Antibody Fv design against a Nonomuraea soli XRE family regulator

The site on this DNA-binding XRE family transcriptional regulator from Nonomuraea soli poses a mixed chemical problem. Its helices present long, positively charged side chains among small hydrophobic patches, while its loops offer aromatic rings and polar backbone. An antibody Fv has to complement the charges, cover the nonpolar surface and replace the hydrogen bonds that the backbone would otherwise make with water. All structures and binding outcomes here are predictions, with no experimental measurements behind them.

Target sequence: MRTTTAPPARRPMVRLRTSQWDRIKRAHGYTTDEACAQKLQVARTTITRIKSGDVEPSQKFIAALLWHFQGARFEDLFEVVVSSNAAEPTR

Starting Fv: VH: EVQLVESGGGLVQPGKSLKLSCEASGFTLSNYHMHWVRQAPGRGLESVAYINDVTGETKYADAVKGRFTVSRDNAKNLLFLQMNILKSEDTAMYYCARSFGRLDYWGQGTMVTVSS VL: DIQMTQSPSSLPASLGDRVTINCQASQDISFFLNWYQQKPGKAPKLLIYYTDNLADGVPSRFSGSGSGRDSSFTISSLESEDIGSYYCQQTEEHPWTFGPGTKLEIK

In silico complex, binder last:
Amino acid sequence: MRTTTAPPARRPMVRLRTSQWDRIKRAHGYTTDEACAQKLQVARTTITRIKSGDVEPSQKFIAALLWHFQGARFEDLFEVVVSSNAAEPTR
Amino acid sequence: EVQLVESGGGLVQPGKSLKLSCEASGFTLSNYHMHWVRQAPGRGLESVAYINDVTGETKYADAVKGRFTVSRDNAKNLLFLQMNILKSEDTAMYYCARSFGRLDYWGQGTMVTVSS
Amino acid sequence: DIQMTQSPSSLPASLGDRVTINCQASQDISFFLNWYQQKPGKAPKLLIYYTDNLADGVPSRFSGSGSGRDSSFTISSLESEDIGSYYCQQTEEHPWTFGPGTKLEIK
Repeated sequence: MRTTTAPPARRPMVRLRTSQWDRIKRAHGYTTDEACAQKLQVARTTITRIKSGDVEPSQKFIAALLWHFQGARFEDLFEVVVSSNAAEPTR
Repeated sequence: EVQLVESGGGLVQPGKSLKLSCEASGFTLSNYHMHWVRQAPGRGLESVAYINDVTGETKYADAVKGRFTVSRDNAKNLLFLQMNILKSEDTAMYYCARSFGRLDYWGQGTMVTVSS
Repeated sequence: DIQMTQSPSSLPASLGDRVTINCQASQDISFFLNWYQQKPGKAPKLLIYYTDNLADGVPSRFSGSGSGRDSSFTISSLESEDIGSYYCQQTEEHPWTFGPGTKLEIK
């Protein structure tokens, strides 16, 4: 059975600043996301999906970065954006 | 309490070798990058060697590449600097330092003098 | 390698003065810039990291600023214990490199 819904409202989202991520990684000599993922105790695929925007950074991921990279501020590593993705009805 | 204690310095002739040690306490060595930094008498600070916490990858200053080797024994909390083919320009105080984005703890240094 | 310069090389100053030391990198280093103090006969001590973060236990009279290639270090009111040499350091890429140092002396 197909249903119709109103388009979802635009909502704020957190995104990783990938250029700043790459610079911090390089500053620490982590030449790959894998080495940095090992330090953070997260899966490398989690980092890949956050960088692509497929997945929003979790509270756990944000806490891990800020704990390990002390001195980097939330606004240095992350930004708040407003998604304009109104979902199109499907099914 | 974090402490770093260097040892193994001394007077040595050009062309000879010397091995420095750094004993770490108060932290787990493998959780940090580690550095050797030197200071010639009356001169500034110069990075010498680096070893990565996760990968064990090493980096060296151009002046020491091929002559110096940094290594560590994580189980014993020891960092080493093997210095081969020493030259008079290697005369300096050698510090070990702990790092994660900055050199937040330093040892007191060990003096290496290369003179004939 | 990234080359670092500092100015001035020597800085005589009076107690209570505001002093500023400048540091310049040969390429953009974003905020990856640290400052160290070395008192005579002592090992260096971290003061500031990532341009403007005070290390633990560092007095608030010390501050840093900058971006890109240019950074500065400021002591708002010089105290006698601040005598020594000051080094900037880039951490954008290995090898990490230091500036040549600034010797701060009381007039």

Numbering runs sequentially along each chain. Binder residues are marked HC (heavy chain) or LC (light chain), and unmarked residues belong to the target. Each design is built on and compared with the best so far, called the reference.

The starting Fv is the first reference. Its CDR-H1 and CDR-H2 face the stretch from His28 to Lys39, while HC Phe100 of CDR-H3 sits among His28, Lys39, His68 and Phe69. The light chain brings acidic and aromatic side chains to the helix bearing Arg23 and Arg26 and to the loop around Gly71.

In terms of binding, combining HC N31R, V54F and F100Y with LC F31S is predicted to make the Fv far inferior to the reference. In the reference, the backbone of HC Asn31 hydrogen-bonds to Lys39, HC Val54 fits against Tyr30, Ala35, Gln38 and Lys39, HC Phe100 occupies its aromatic niche, and LC Phe31 grazes Gln20 and Ile24. The variant cannot be placed reliably. Larger side chains may crowd Lys39, but no single substitution can be blamed.

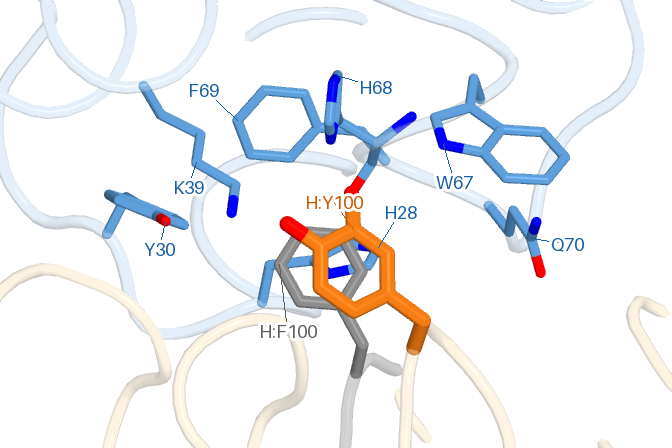
HC F100Y, with the old side chain gray, the new one orange and target residues, including His28, Lys39, His68 and Phe69, blue. The close-ups each come from a single predicted structure, whose polar contacts are dashed; the text follows the consensus of the predictions, so the two can differ.

The HC D53E variant is predicted to engage the target less strongly than the reference does. HC Asp53 in CDR-H2 forms a salt bridge with Lys39 and both leans on and hydrogen-bonds to Tyr30. Glutamate keeps the charge yet yields no dependable complex, suggesting that its extra methylene misplaces the carboxylate.

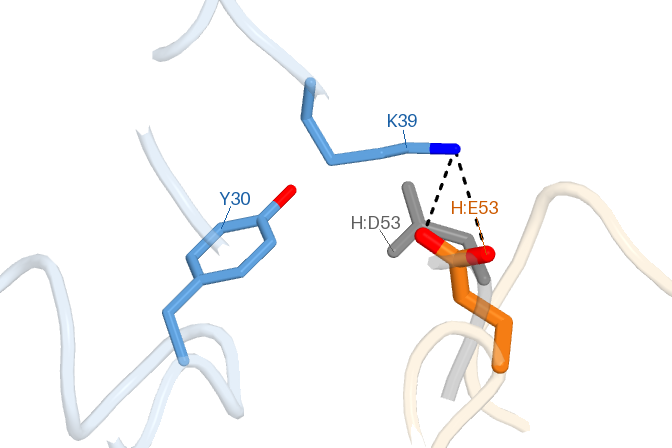
HC D53E beside target Tyr30 and Lys39.

Relative to the reference, HC F100I and R102A with LC E92K and H94L seem to strongly disfavor complex formation in the model. The set removes the HC Phe100 ring, the hydrogen bond from HC Arg102 to the Gln70 backbone, and the LC Glu92 salt bridges to Arg23 and Arg26, while LC His94 has only marginal contact to lose. No credible binding mode emerges. Lysine facing arginines is a plausible liability, though its effect is not isolated.

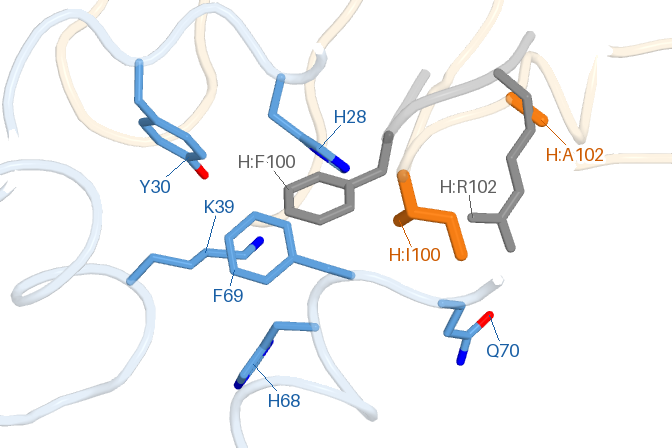
HC F100I and R102A near target His28, His68, Phe69 and Gln70.

Per the model, HC N52Q and E57D with LC F31Y and H94Y probably boost affinity. LC Tyr31 in CDR-L1 rests against Asp76, whereas phenylalanine only skims the target. HC Gln52 keeps the Gly29 backbone bond and Tyr30 contact but gives up the bond to His28, and HC His33 and HC Tyr50 also shift contacts from His28 toward Gly29. HC Asp57 and LC Tyr94 make no lasting contact. The gain may reflect the new Asp76 contact or the reseated heavy chain, but these cannot be separated. All four substitutions enter the reference.

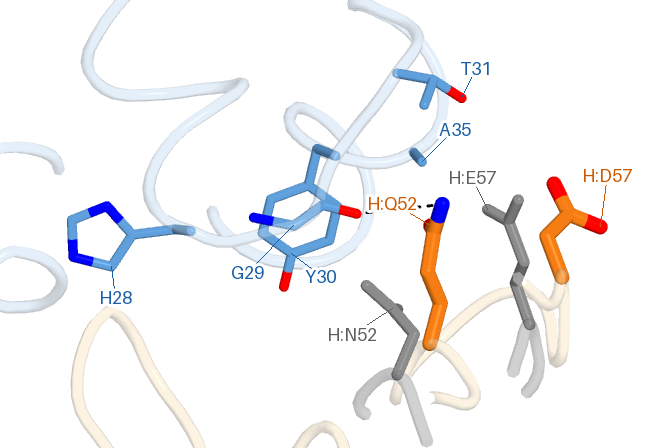
HC N52Q and E57D along target His28, Gly29, Tyr30 and Thr31.

With LC E93T under evaluation, the result is a looser predicted binder than the reference. LC Glu93 in CDR-L3 has no stable partner, threonine merely brushes Arg26, and LC Trp96 loses contact with Ala27. The glutamate may contribute longer-range attraction to this basic helix or help shape its own loop.

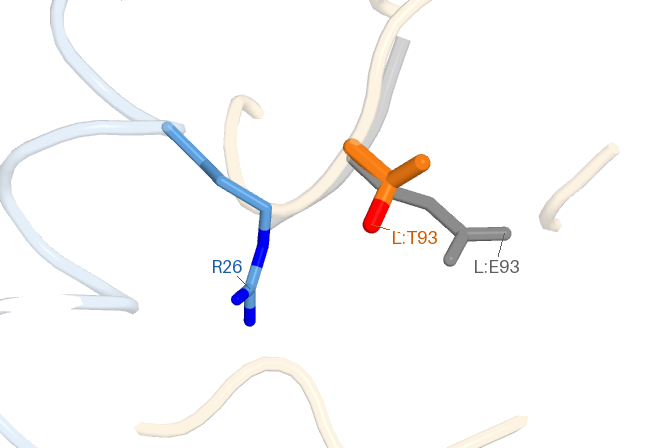
LC E93T near target Arg26.

For binding, LC E92D presumably leaves the modelled Fv on par with the reference, and it is not carried forward. Aspartate preserves the salt bridges to Arg23 and Arg26 and the backbone hydrogen bond to Arg26, with small contact changes elsewhere. The flexible arginines can probably accommodate either length of acid.

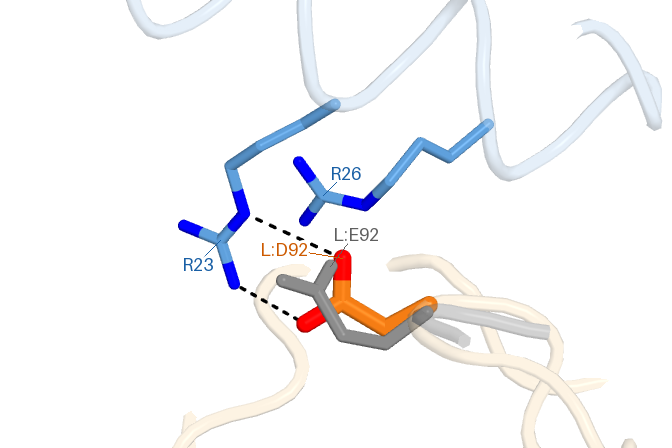
LC E92D facing target Arg23 and Arg26.

The HC Q52H variant is expected to engage the target less strongly than the reference does. Histidine retains the Gly29 backbone bond and Tyr30 contact and also lies against Gly29. However, HC His33 and HC Tyr50 lose their Gly29 contacts, including the tyrosine's hydrogen bond. The ring appears to displace its neighbors, a cost that added packing by HC Val54 and HC Phe100 does not seem to repay.

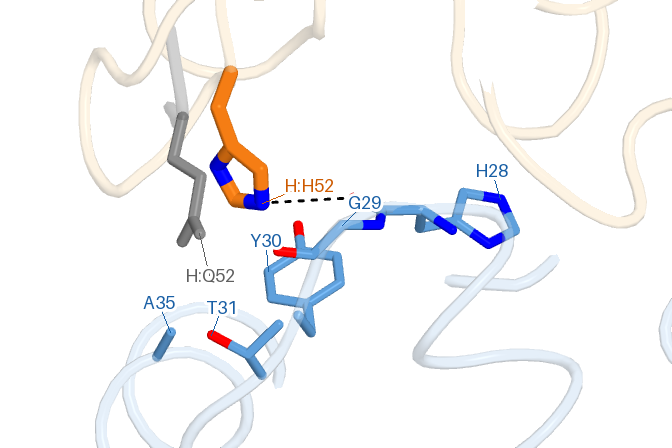
HC Q52H beside target Gly29 and Tyr30.

Compared with the reference, LC T91I seems to leave predicted complex formation about the same. This CDR-L3 isoleucine turns a glancing approach to Ala27 into real packing, while LC Tyr31 gains a bond to the Arg73 backbone and LC Tyr50 reaches Ile24. The added contacts bring no evident benefit, and threonine stays.

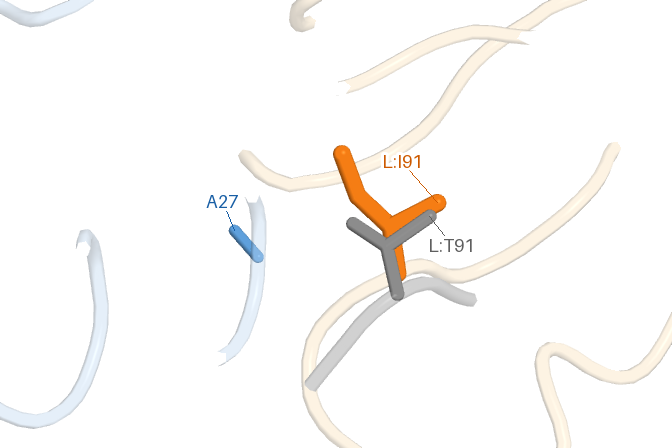
LC T91I next to target Ala27.

According to the model, HC D53S probably lowers affinity sharply. Serine cannot reproduce the salt bridge to Lys39 and may fall short of Tyr30, and the Fv has no well-defined position. Taken with the glutamate result, this suggests that both the charge and the length of aspartate matter.

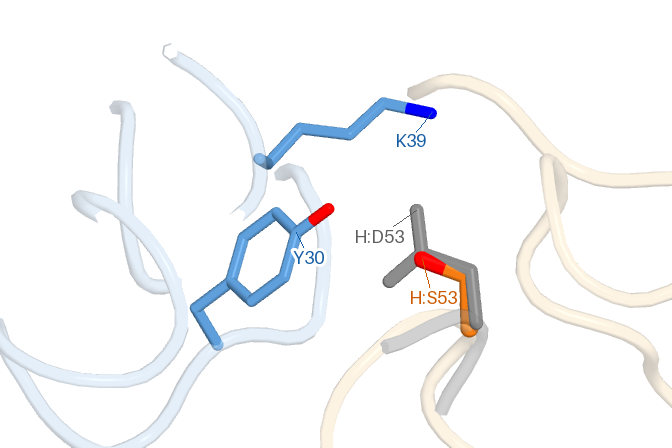
HC D53S laid onto the reference pose, with target Tyr30 and Lys39.

The next design carries LC S30R and is computed to be a far looser binder than the reference. LC Ser30 in CDR-L1 lies just within reach of Gln20 and Arg23. Arginine would add bulk and like charge beside Arg23, although this remains an inference because the variant gives no trustworthy complex.

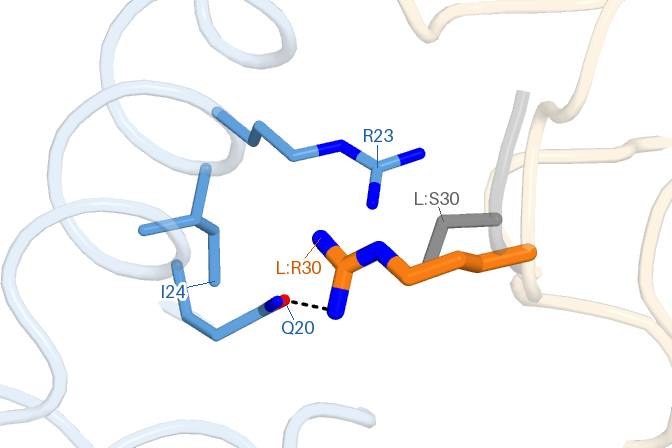
LC S30R near target Gln20, Arg23 and Ile24.

In predicted binding, LC Y50F puts the Fv roughly level with the reference and is not adopted. This CDR-L2 ring loses its hydrogen bond to His28 and its contact with Ala72, but stays against His28 and Gly71 and now meets Ala27. The hydroxyl appears dispensable here.

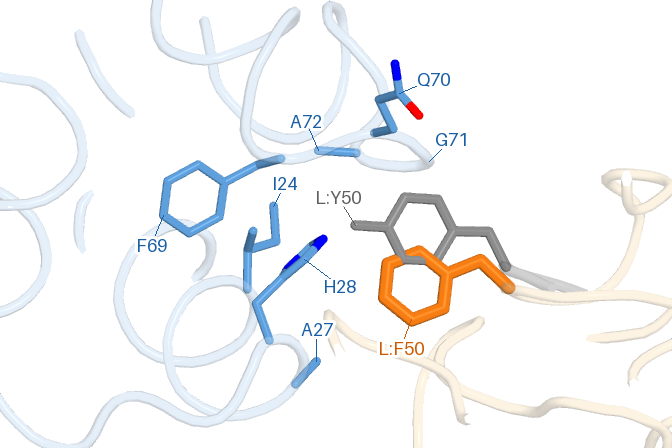
LC Y50F among target Ala27, His28, Gly71 and Ala72.

The HC T55S variant is predicted to engage the target more strongly and becomes the reference. Threonine scarcely reaches Ala35, and serine has no persistent contact. Nearby, HC Gln52 trades its Gly29 hydrogen bond for one to Thr31 and HC Lys59 settles against Thr31. Farther off, HC Phe100 gains His68 and LC Tyr50 loses Ala72. The benefit is probably indirect, perhaps because removing a methyl group lets CDR-H2 relax.

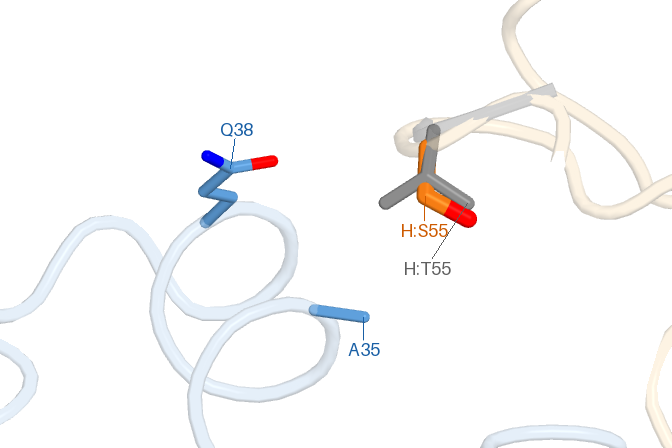
HC T55S near target Ala35 and Gln38.

Relative to the reference, HC Y50F seems to greatly disfavor the modelled complex. The ring still covers Gly29 but cannot hydrogen-bond to its backbone, and HC Gln52 and HC Lys59 let go of Thr31. Unlike the hydroxyl of LC Tyr50, this one appears important, possibly because it satisfies a backbone group that the ring shields from water.

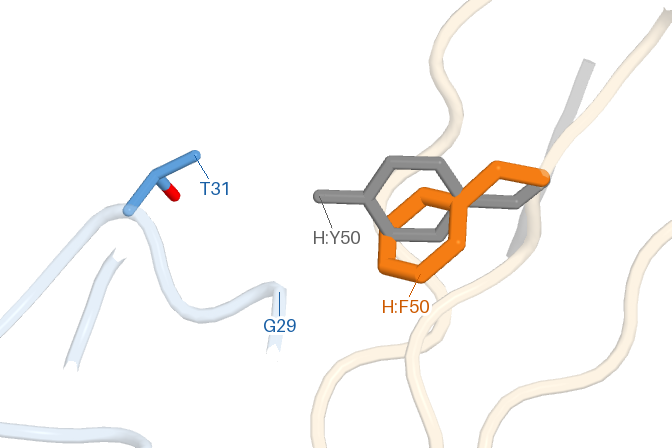
HC Y50F beside target Gly29 and Thr31.

Per the model, HC H33N probably raises affinity, and it joins the reference. Asparagine in this CDR-H1 position keeps the hydrogen bond to the His28 backbone while shedding histidine's packing against Gly29 and Tyr30. HC Gln52 bonds to Gly29 again, HC Val54 meets Ala35 and LC Tyr50 regains Ala72. The Thr31 contacts and a bond from LC Tyr31 to Arg73 disappear, so they seem optional. A smaller side chain making the same bond may let its neighbors seat better.

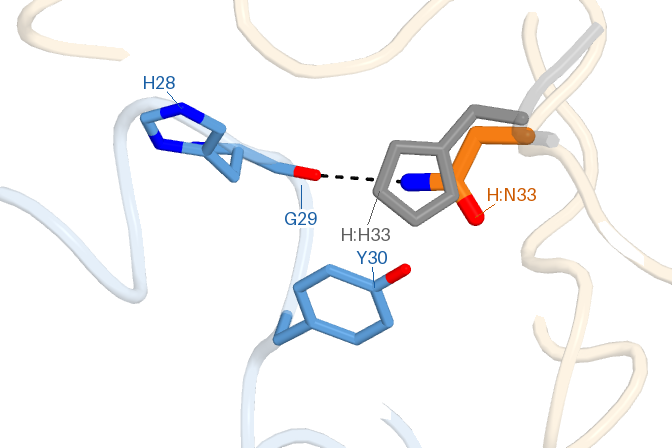
HC H33N beside target His28, Gly29 and Tyr30.

When HC N33T is evaluated, the result is a much looser predicted binder than the reference. Threonine hardly contacts His28 and loses the backbone hydrogen bond, probably because its polar group has too little reach. New packing by HC Val54, LC Thr91 and LC Glu92 apparently cannot compensate.

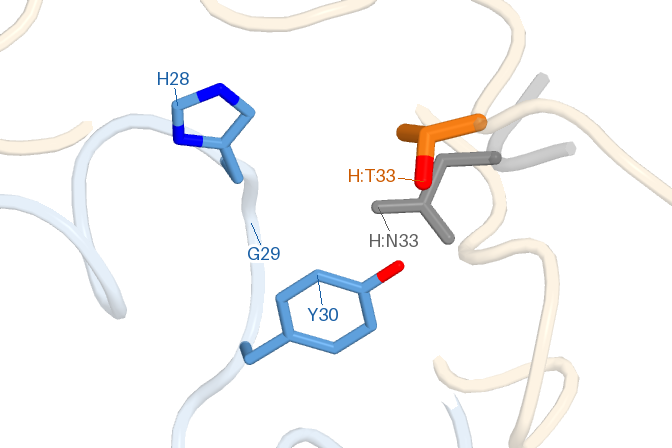
HC N33T with target His28, Gly29 and Tyr30.

In terms of binding, HC G101D is expected to make the Fv far inferior to the reference. HC Gly101 in CDR-H3 passes close to Ala27 and His28, and with aspartate the arrangement of the complex becomes uncertain. There may be no room for a charged side chain, or the loop may need glycine's backbone freedom.

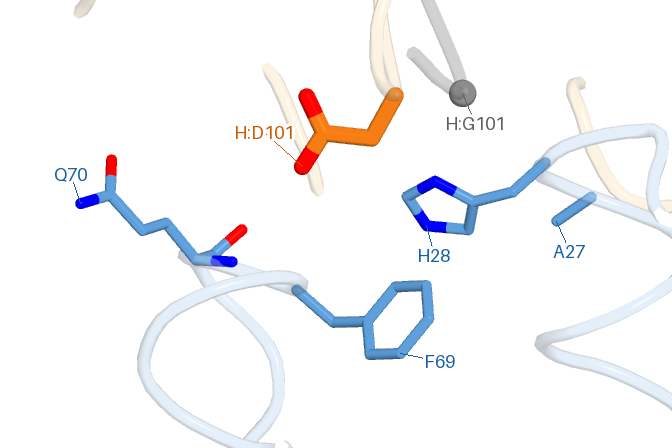
HC G101D near target Ala27, His28, Phe69 and Gln70.

The LC F32S variant is computed to engage the target much less strongly than the reference does. LC Phe32 in CDR-L1 spreads across Arg23, Ile24 and Ala27, whereas the serine variant finds no convincing placement. A small polar side chain presumably leaves this helix face uncovered.

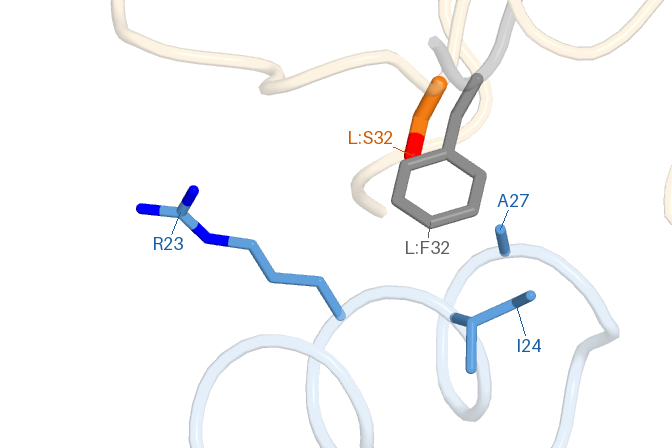
LC F32S facing target Arg23, Ile24 and Ala27.

Against the reference, HC N33M, Q52T and F100L with LC Y50S seem to strongly disfavor predicted complex formation. HC Met33 touches His28 and Gly29 without the hydrogen bond, and HC Thr52 only skims Gly29 and Tyr30. HC Leu100 makes a backbone bond to His28 but loses phenylalanine's broad packing. LC Ser50 bonds to Gly71 and Arg73 while leaving His28 and Ala72. The new polar contacts apparently do not offset the losses, whose individual costs are unknown.

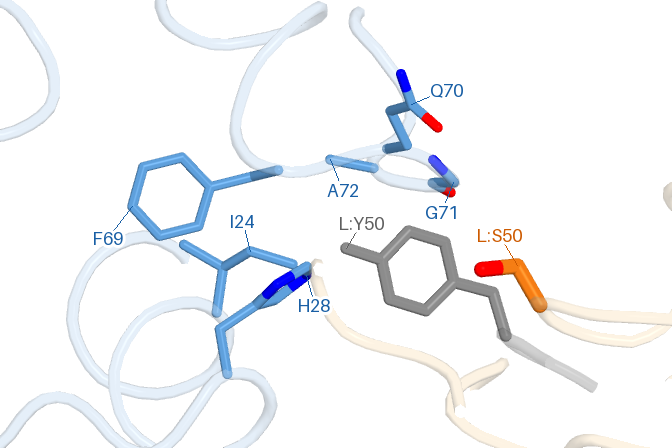
LC Y50S among target His28, Gly71 and Ala72.

The best design overall carries HC H33N, N52Q, T55S and E57D with LC F31Y and H94Y. It is predicted to bind far better than the starting Fv, and its interface is modelled with confidence.

Final Fv: VH: EVQLVESGGGLVQPGKSLKLSCEASGFTLSNYNMHWVRQAPGRGLESVAYIQDVSGDTKYADAVKGRFTVSRDNAKNLLFLQMNILKSEDTAMYYCARSFGRLDYWGQGTMVTVSS VL: DIQMTQSPSSLPASLGDRVTINCQASQDISYFLNWYQQKPGKAPKLLIYYTDNLADGVPSRFSGSGSGRDSSFTISSLESEDIGSYYCQQTEEYPWTFGPGTKLEIK

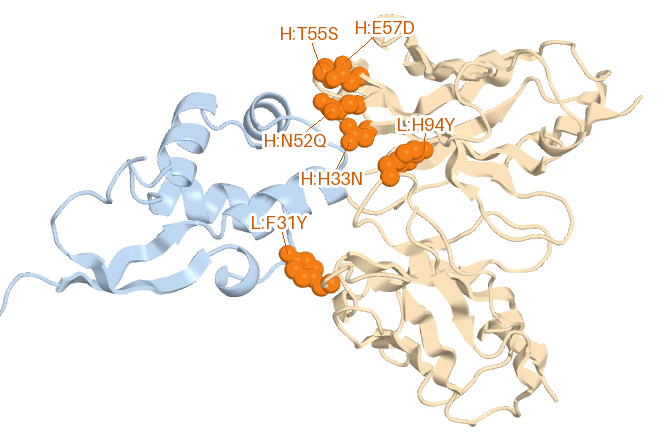
The final complex, with the target pale blue, the binder pale orange and side chains that differ from the start as orange spheres.

The predictions favor a binder that hydrogen-bonds to the target backbone at His28 and Gly29, using a compact amide at HC Asn33, the hydroxyl of HC Tyr50 and a flexible amide at HC Gln52. They favor acids opposite the basic residues: specifically aspartate at HC 53 for Lys39 and Tyr30, and either aspartate or glutamate at LC 92 for Arg23 and Arg26. Aromatic cover comes from LC Phe32 on the helix, tyrosine or phenylalanine at LC 50, and HC Phe100 near His68 and Phe69, although the case for HC Phe100, like that for LC Tyr31, rests on contacts and grouped substitutions.

At the margins, the predictions prefer serine at HC 55, glycine at HC 101 and glutamate at LC 93, despite their lack of firm contact. They argue against positive charge beside Arg23, a histidine ring at HC 52, and giving up the backbone hydrogen bonds of HC Asn33 or HC Tyr50 in exchange for more packing.